Q: The target is a DUF1844 domain-containing protein from Deltaproteobacteria: MDQKSETNSINFETFVLSLATATFVALGEIENPVSKKKESNLEAAKQNIDILELLVQKTKSNLSEREDKLIQDVLYETRLRYVEKQKQ

The starting antibody Fv, numbered sequentially along its heavy (H:) and light (L:) chains, is: VH: QVQLQQPGAELVRPGASVKLSCKASGYKFLFSSINWFKQRPDQGLEWIGRIYVINLVVHYNQKFKDKAILTVDRSSSTAYMQLSSLTSEDSAVYYCTRPKNGLTSSEGIGYWGQGTSVTVSS VL: DVVMTQTPLSLPVSLGDQASISCRSSQTLLDSNGNNYLHWYLQKPGQSPKLLIYKASNRASGVPDRFSGSGSGTDFTLKISRVEAEDLGVYFCSQTATSVITFGGGTKLEIK

Computed backbone of the complex, before any changes:
Amino acid sequence: MDQKSETNSINFETFVLSLATATFVALGEIENPVSKKKESNLEAAKQNIDILELLVQKTKSNLSEREDKLIQDVLYETRLRYVEKQKQ
Amino acid sequence: QVQLQQPGAELVRPGASVKLSCKASGYKFLFSSINWFKQRPDQGLEWIGRIYVINLVVHYNQKFKDKAILTVDRSSSTAYMQLSSLTSEDSAVYYCTRPKNGLTSSEGIGYWGQGTSVTVSS
Amino acid sequence: DVVMTQTPLSLPVSLGDQASISCRSSQTLLDSNGNNYLHWYLQKPGQSPKLLIYKASNRASGVPDRFSGSGSGTDFTLKISRVEAEDLGVYFCSQTATSVITFGGGTKLEIK
Repeated sequence: MDQKSETNSINFETFVLSLATATFVALGEIENPVSKKKESNLEAAKQNIDILELLVQKTKSNLSEREDKLIQDVLYETRLRYVEKQKQ
Repeated sequence: QVQLQQPGAELVRPGASVKLSCKASGYKFLFSSINWFKQRPDQGLEWIGRIYVINLVVHYNQKFKDKAILTVDRSSSTAYMQLSSLTSEDSAVYYCTRPKNGLTSSEGIGYWGQGTSVTVSS
Repeated sequence: DVVMTQTPLSLPVSLGDQASISCRSSQTLLDSNGNNYLHWYLQKPGQSPKLLIYKASNRASGVPDRFSGSGSGTDFTLKISRVEAEDLGVYFCSQTATSVITFGGGTKLEIK
């Protein structure tokens, strides 16, 4: 995958990456694209993590190794950062 | 063992361009950002910009917006900075770095490459 | 851009002495949650900077407890309780309260 048009097409990997990005925005880790500021919304972050968990359940036994590794890595990372944000 | 591997030196001519590499290892590159810094003798450290690996969004220091281009190659876990229209003012050590928490600089910069010394000389 | 002013520029010490380095910012680094986005680094000769203190007072992993940071808002201090030879080098403060990261000009810690 070397062109923007191909990385912009929807598939499981690009969908998961979009949810991950939205979660990092909600955690205040990445600048909000509208406000141009880092803002925290832990309720939205949790909702996105719950969506990722639902995807794991609904796609069980239907993911390639690469797809499964991606969503598991995203879940682990977003859960970790969510817990860390709750402690502040 | 987070590592950011940079070439040690580059000698370039005025007016040319150079593309500096930064090979990351020992952590999940996808969930990180790479920040680049310039250090000249007696002028301290300057932040050039940052690139987020997950979505390729780049934030530039306005001072470097027309000088530097930040990119990544996710498949090789390598970040790049291209410097253009080189002058003697661009002679410096350039560091690629990763934030302490991986993604944001809220807890500072935890991991620094060894730096690439760029010398612009006729 | 947030201007970071360090004093002194050079700090000669004897081994075992206490050292104190000041950093002042041109605007507050304190957010509404009580976080001060001020960090301290040590750069030894020929090496890359190394993070010592983050968010004003937290020691990074592996940093000895003789290093301590304090301050809030615009005025910050790094203290070394008993200077050792491995502590010699240039100390930088840095702020990440704004999108553009900025650094102080450095303080050289050196033996008398």

A: Every structure and binding outcome here comes from computation, not experiment.

Q: What does I to V at position H:54 do?

A: It underperforms the starting design in silico. In CDR-H2, H:I54 rests against the target's L17, A20 and F24, a hydrophobic patch on a helix. Valine is a carbon shorter and may fill that patch less well, though the variant has no reliable pose to confirm this.

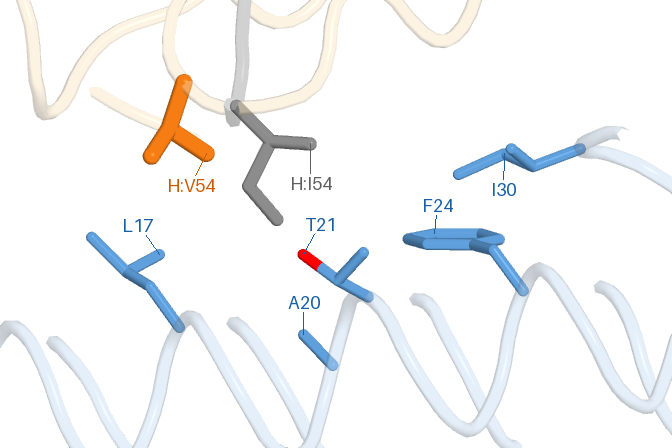
I to V at position H:54 near target L17, A20 and F24, with the old side chain gray, the new one orange and target residues blue. In every panel, a dashed line is a polar contact in that particular model; some don't hold up in repeat predictions, and the text doesn't count them.

Q: And F to S at position H:31, in CDR-H1?

A: The predicted effect is negative. The H:F31 ring lies across target F24, D73, V74 and E77, bridging helical stretches far apart in sequence. A small, polar serine probably cannot cover that surface, but its placement is uncertain.

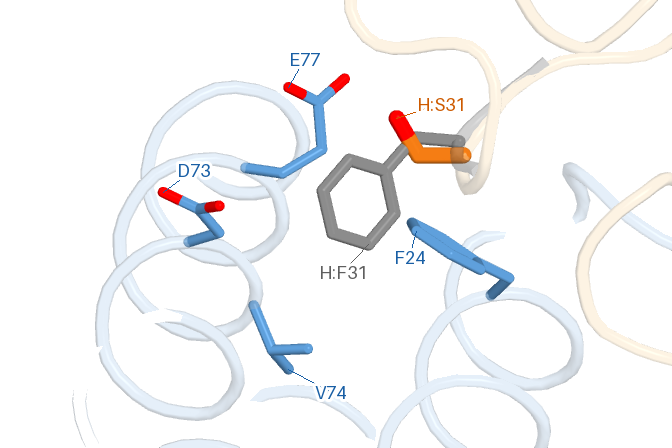
F to S at position H:31, overlaid on the earlier pose, with target F24, D73, V74 and E77.

Q: Next door, what about L to N at position H:30?

A: This is inferior by the score. H:L30 makes a nonpolar contact with target L17, and asparagine's polar amide is presumably a poorer partner for a leucine. No dependable pose emerges to show its contacts.

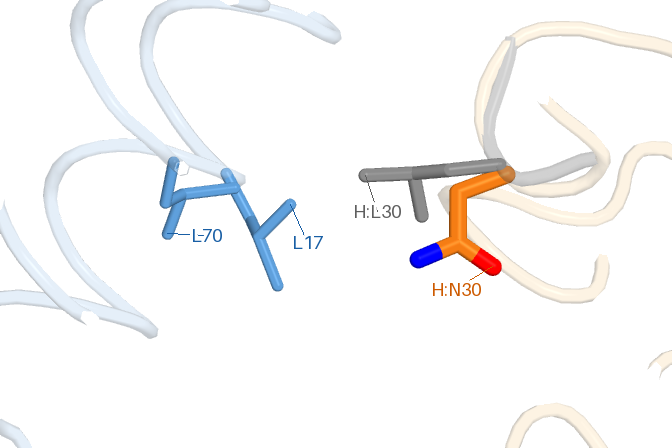
L to N at position H:30, overlaid on the earlier pose, with target L17 and L70.

Q: How does F to L at position H:31 fare?

A: It underperforms in silico, and the model cannot place it with confidence. Leucine is hydrophobic but lacks phenylalanine's broad, flat face, which suggests that the surface around target F24 and V74 needs shape as well as nonpolar character.

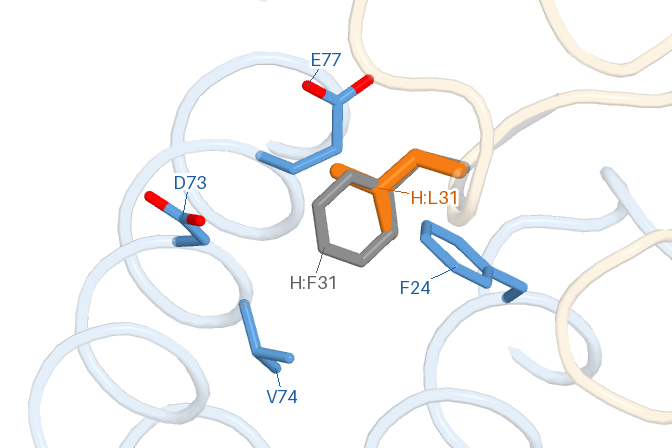
F to L at position H:31, overlaid on the earlier pose, with target F24, D73, V74 and E77.

Q: What comes of K to R at position H:28, also in CDR-H1?

A: The predicted effect is neutral. Both positive side chains form a salt bridge with target D73. Elsewhere, H:I54 loses contact with target A20, at no evident net cost. The starting design remains the template, the running best on which each mutation is made.

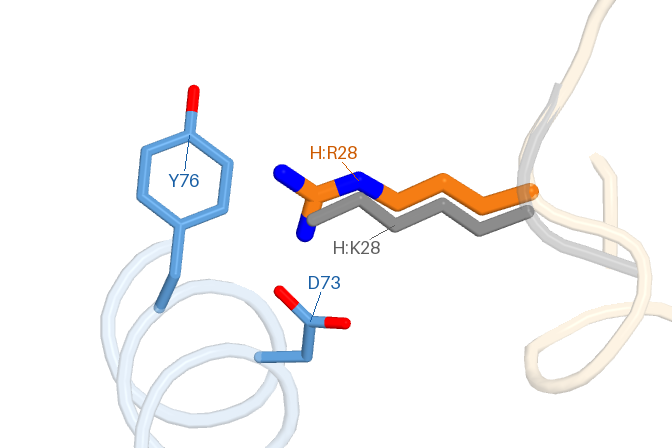
K to R at position H:28, with target D73 and Y76.

Q: In CDR-H3, what does L to I at position H:103 do?

A: It is superior by the score and becomes the template. Leucine touches target F24, E29, I30 and R81; isoleucine keeps F24, E29 and R81 but drops I30 in this model. Branching nearer the backbone might suit the loop's shape, although the contacts alone do not explain the gain.

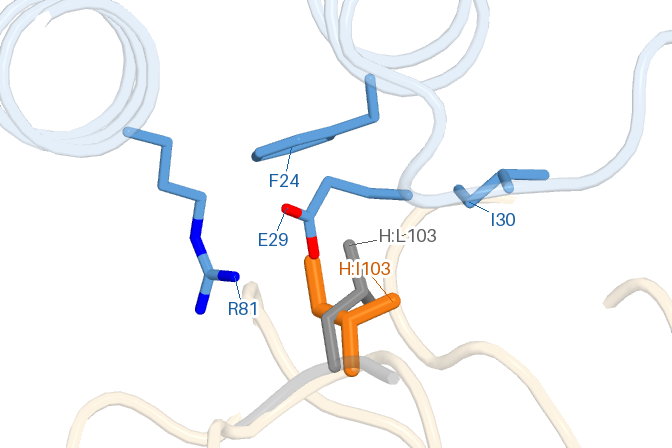
L to I at position H:103, with target F24, E29, I30 and R81.

Q: What about I to G at position H:54?

A: The predicted effect is strongly negative. Glycine has no side chain to cover target L17, A20 and F24, and it makes the backbone more flexible. Either could contribute, since the variant yields no trustworthy pose.

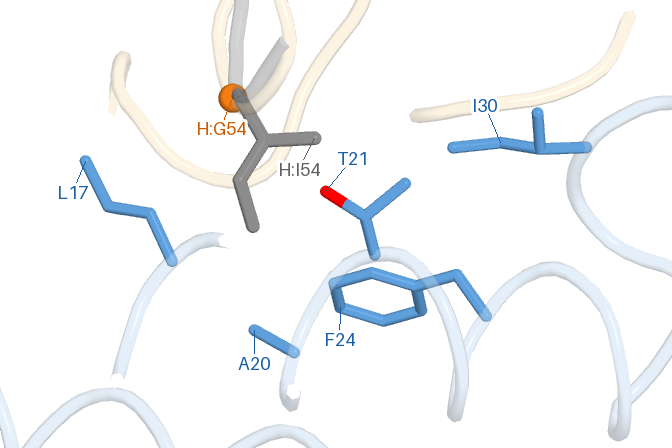
I to G at position H:54, overlaid on the earlier pose, with target L17, A20 and F24.

Q: And T to S at position H:104, in CDR-H3?

A: It outperforms the template in silico by a wide margin and is carried forward. Serine keeps threonine's hydrogen bond to target K38 and also settles against E29. Over in CDR-H2, H:R50 gains a salt bridge to target E31, while H:Y52 now packs against and hydrogen-bonds to that same glutamate. Removing a methyl group while keeping the hydroxyl may let this target loop sit more snugly against both CDRs.

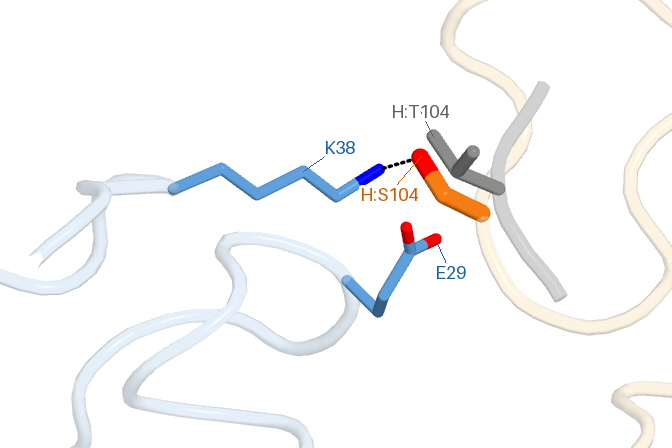
T to S at position H:104, with target E29 and K38.

Q: How does I to T at position H:54 compare?

A: It is far inferior by the score. The binder adopts a different pose, in which threonine touches target L17 but no longer A20 or F24. Threonine branches like isoleucine, yet is smaller and carries a hydroxyl, probably a poor match for this nonpolar patch.

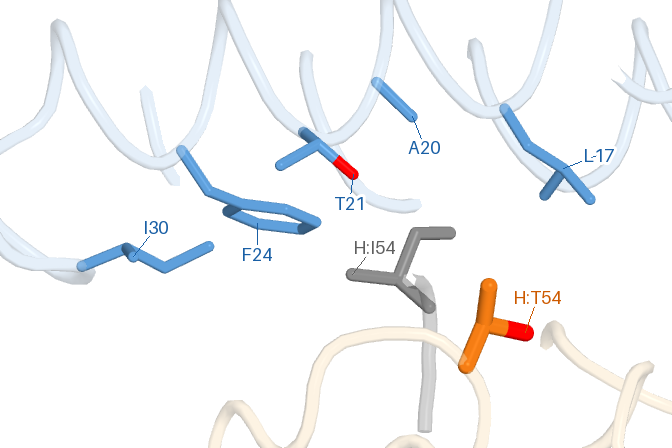
I to T at position H:54, with target L17, A20 and F24.

Q: What happens with R to V at position H:50?

A: The variant underperforms heavily in silico. Arginine's salt bridge with target E31 disappears, and the short, uncharged valine makes no lasting contact with the target. H:Y52 also loses its hydrogen bond and packing with E31, suggesting that the arginine holds the glutamate where the tyrosine can reach it.

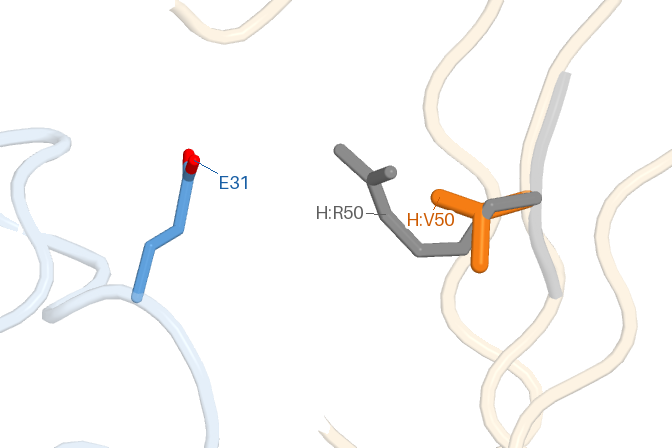
R to V at position H:50, with target E31.

Q: And S to P at position H:104?

A: The predicted effect is negative. Proline still touches target E29 but has no hydroxyl to bond with K38. H:N101 also loses hydrogen bonds to target E29 and R81, perhaps because proline constrains CDR-H3. A new backbone hydrogen bond between H:F31 and target R81 apparently does not compensate.

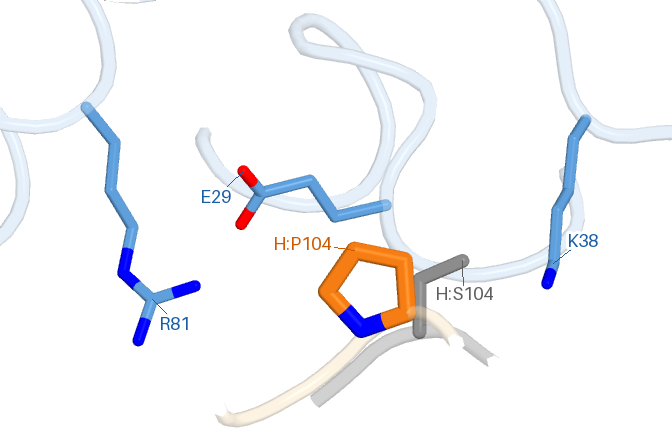
S to P at position H:104, with target E29, K38 and R81.

Q: On the current template, what does K to R at position H:28 do?

A: The two are level by the score, so lysine stays. Here lysine pairs with target D73 but also sits near the positively charged K69. Arginine avoids that neighbor while only grazing D73, so a lost attraction and a relieved repulsion may cancel.

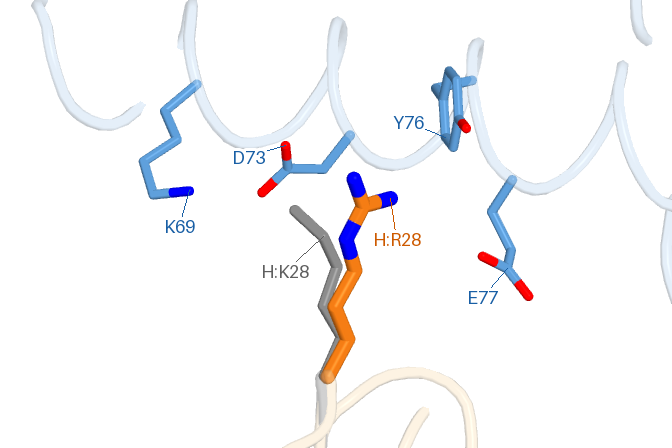
K to R at position H:28, with target K69 and D73.

Q: What about F to H at position H:31?

A: It underperforms in silico. The pose changes, and histidine lies against target E13 and L17 instead of F24, D73, V74 and E77. Although aromatic, its ring is smaller and more polar, and seems unable to hold phenylalanine's place.

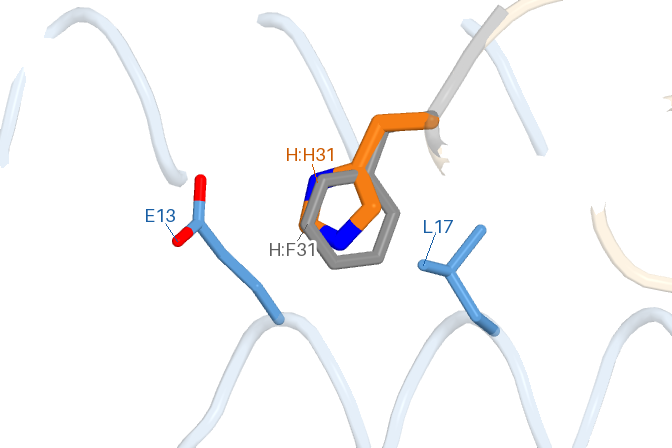
F to H at position H:31, with the old binder overlaid on the new pose near target E13 and L17.

Q: In CDR-H2, how does H to Y at position H:59 fare?

A: The predicted effect is negligible, and the template is unchanged. Histidine only brushes target E31, whereas the larger tyrosine packs against it. With H:R50 and H:Y52 already engaging that glutamate, further contact may add little.

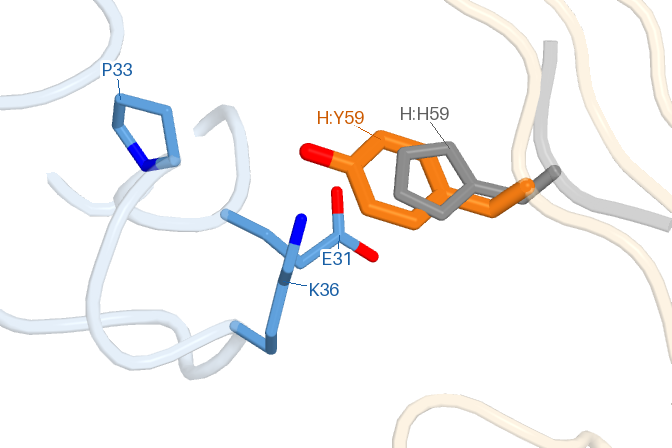
H to Y at position H:59, with target E31, P33 and K36.

Q: What comes of F to K at position H:31?

A: By the score, it is far inferior. The binder shifts to another pose, and lysine finds no stable partner on the target. The acidic D73 and E77 might seem to invite a positive charge, but this site, which includes F24 and V74, appears to prefer a nonpolar ring.

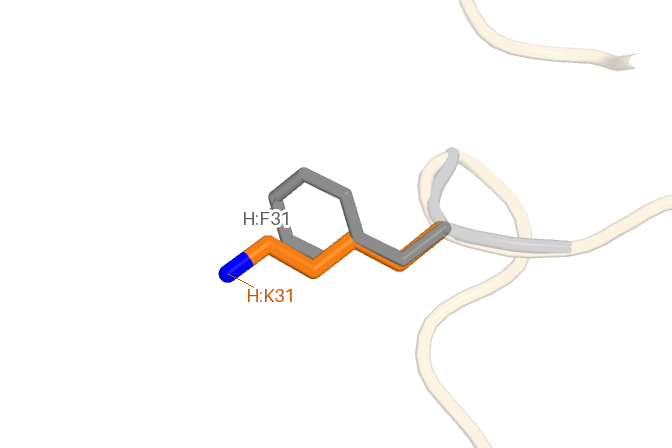
F to K at position H:31, with the old binder overlaid on the new pose and no target residue close enough to draw.

Q: And I to P at position H:54?

A: The predicted effect is large and negative. Proline keeps the contact with target F24 but loses L17 and A20. Its ring folds back onto the backbone, so it likely lacks isoleucine's reach and may also distort CDR-H2.

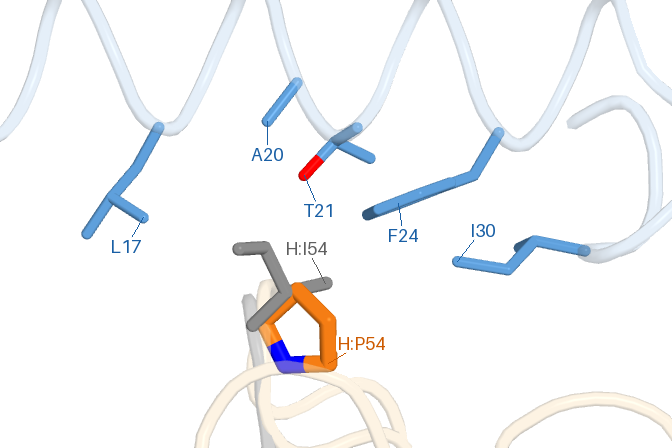
I to P at position H:54, with target L17, A20 and F24.

Q: Which design comes out best overall?

A: The one combining L to I at position H:103 with T to S at position H:104. It far outperforms the starting design in silico, and its interface is confidently predicted. Its sequence is: VH: QVQLQQPGAELVRPGASVKLSCKASGYKFLFSSINWFKQRPDQGLEWIGRIYVINLVVHYNQKFKDKAILTVDRSSSTAYMQLSSLTSEDSAVYYCTRPKNGISSSEGIGYWGQGTSVTVSS VL: DVVMTQTPLSLPVSLGDQASISCRSSQTLLDSNGNNYLHWYLQKPGQSPKLLIYKASNRASGVPDRFSGSGSGTDFTLKISRVEAEDLGVYFCSQTATSVITFGGGTKLEIK

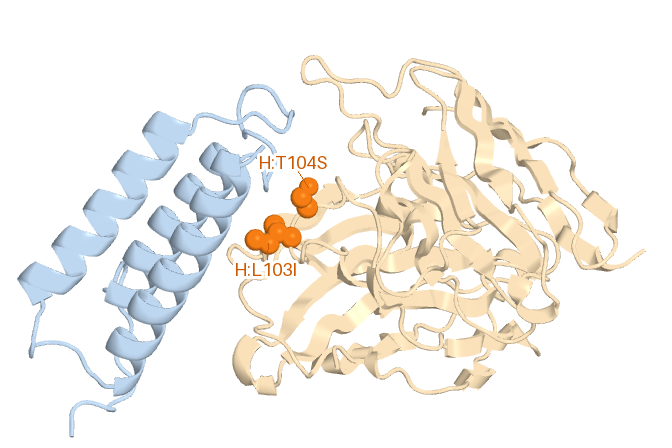
The final complex, with the target pale blue, the binder pale orange and the side chains that differ from the start as orange spheres.

Q: What does this target want from a binder?

A: The predictions favor hydrophobic side chains of the right shape against its helices, with the heavy chain carrying the interface. That means phenylalanine at H:31 over target F24, D73, V74 and E77, isoleucine at H:54 over L17, A20 and F24, and leucine at H:30 against L17. Isoleucine is preferred to leucine at H:103, near target F24, E29, I30 and R81.

Around the target's loop residues, they favor polar partners: H:R50 and H:Y52 for E31, a small serine at H:104 for K38, and H:N101 linking E29 with the helical R81. There is latitude at H:28, where lysine and arginine fare alike, and at H:59, which accepts histidine or tyrosine.

They disfavor smaller or more polar replacements at H:30, H:31 and H:54, a lysine at H:31, proline at H:54 or H:104, and giving up the arginine at H:50 that pairs with target E31.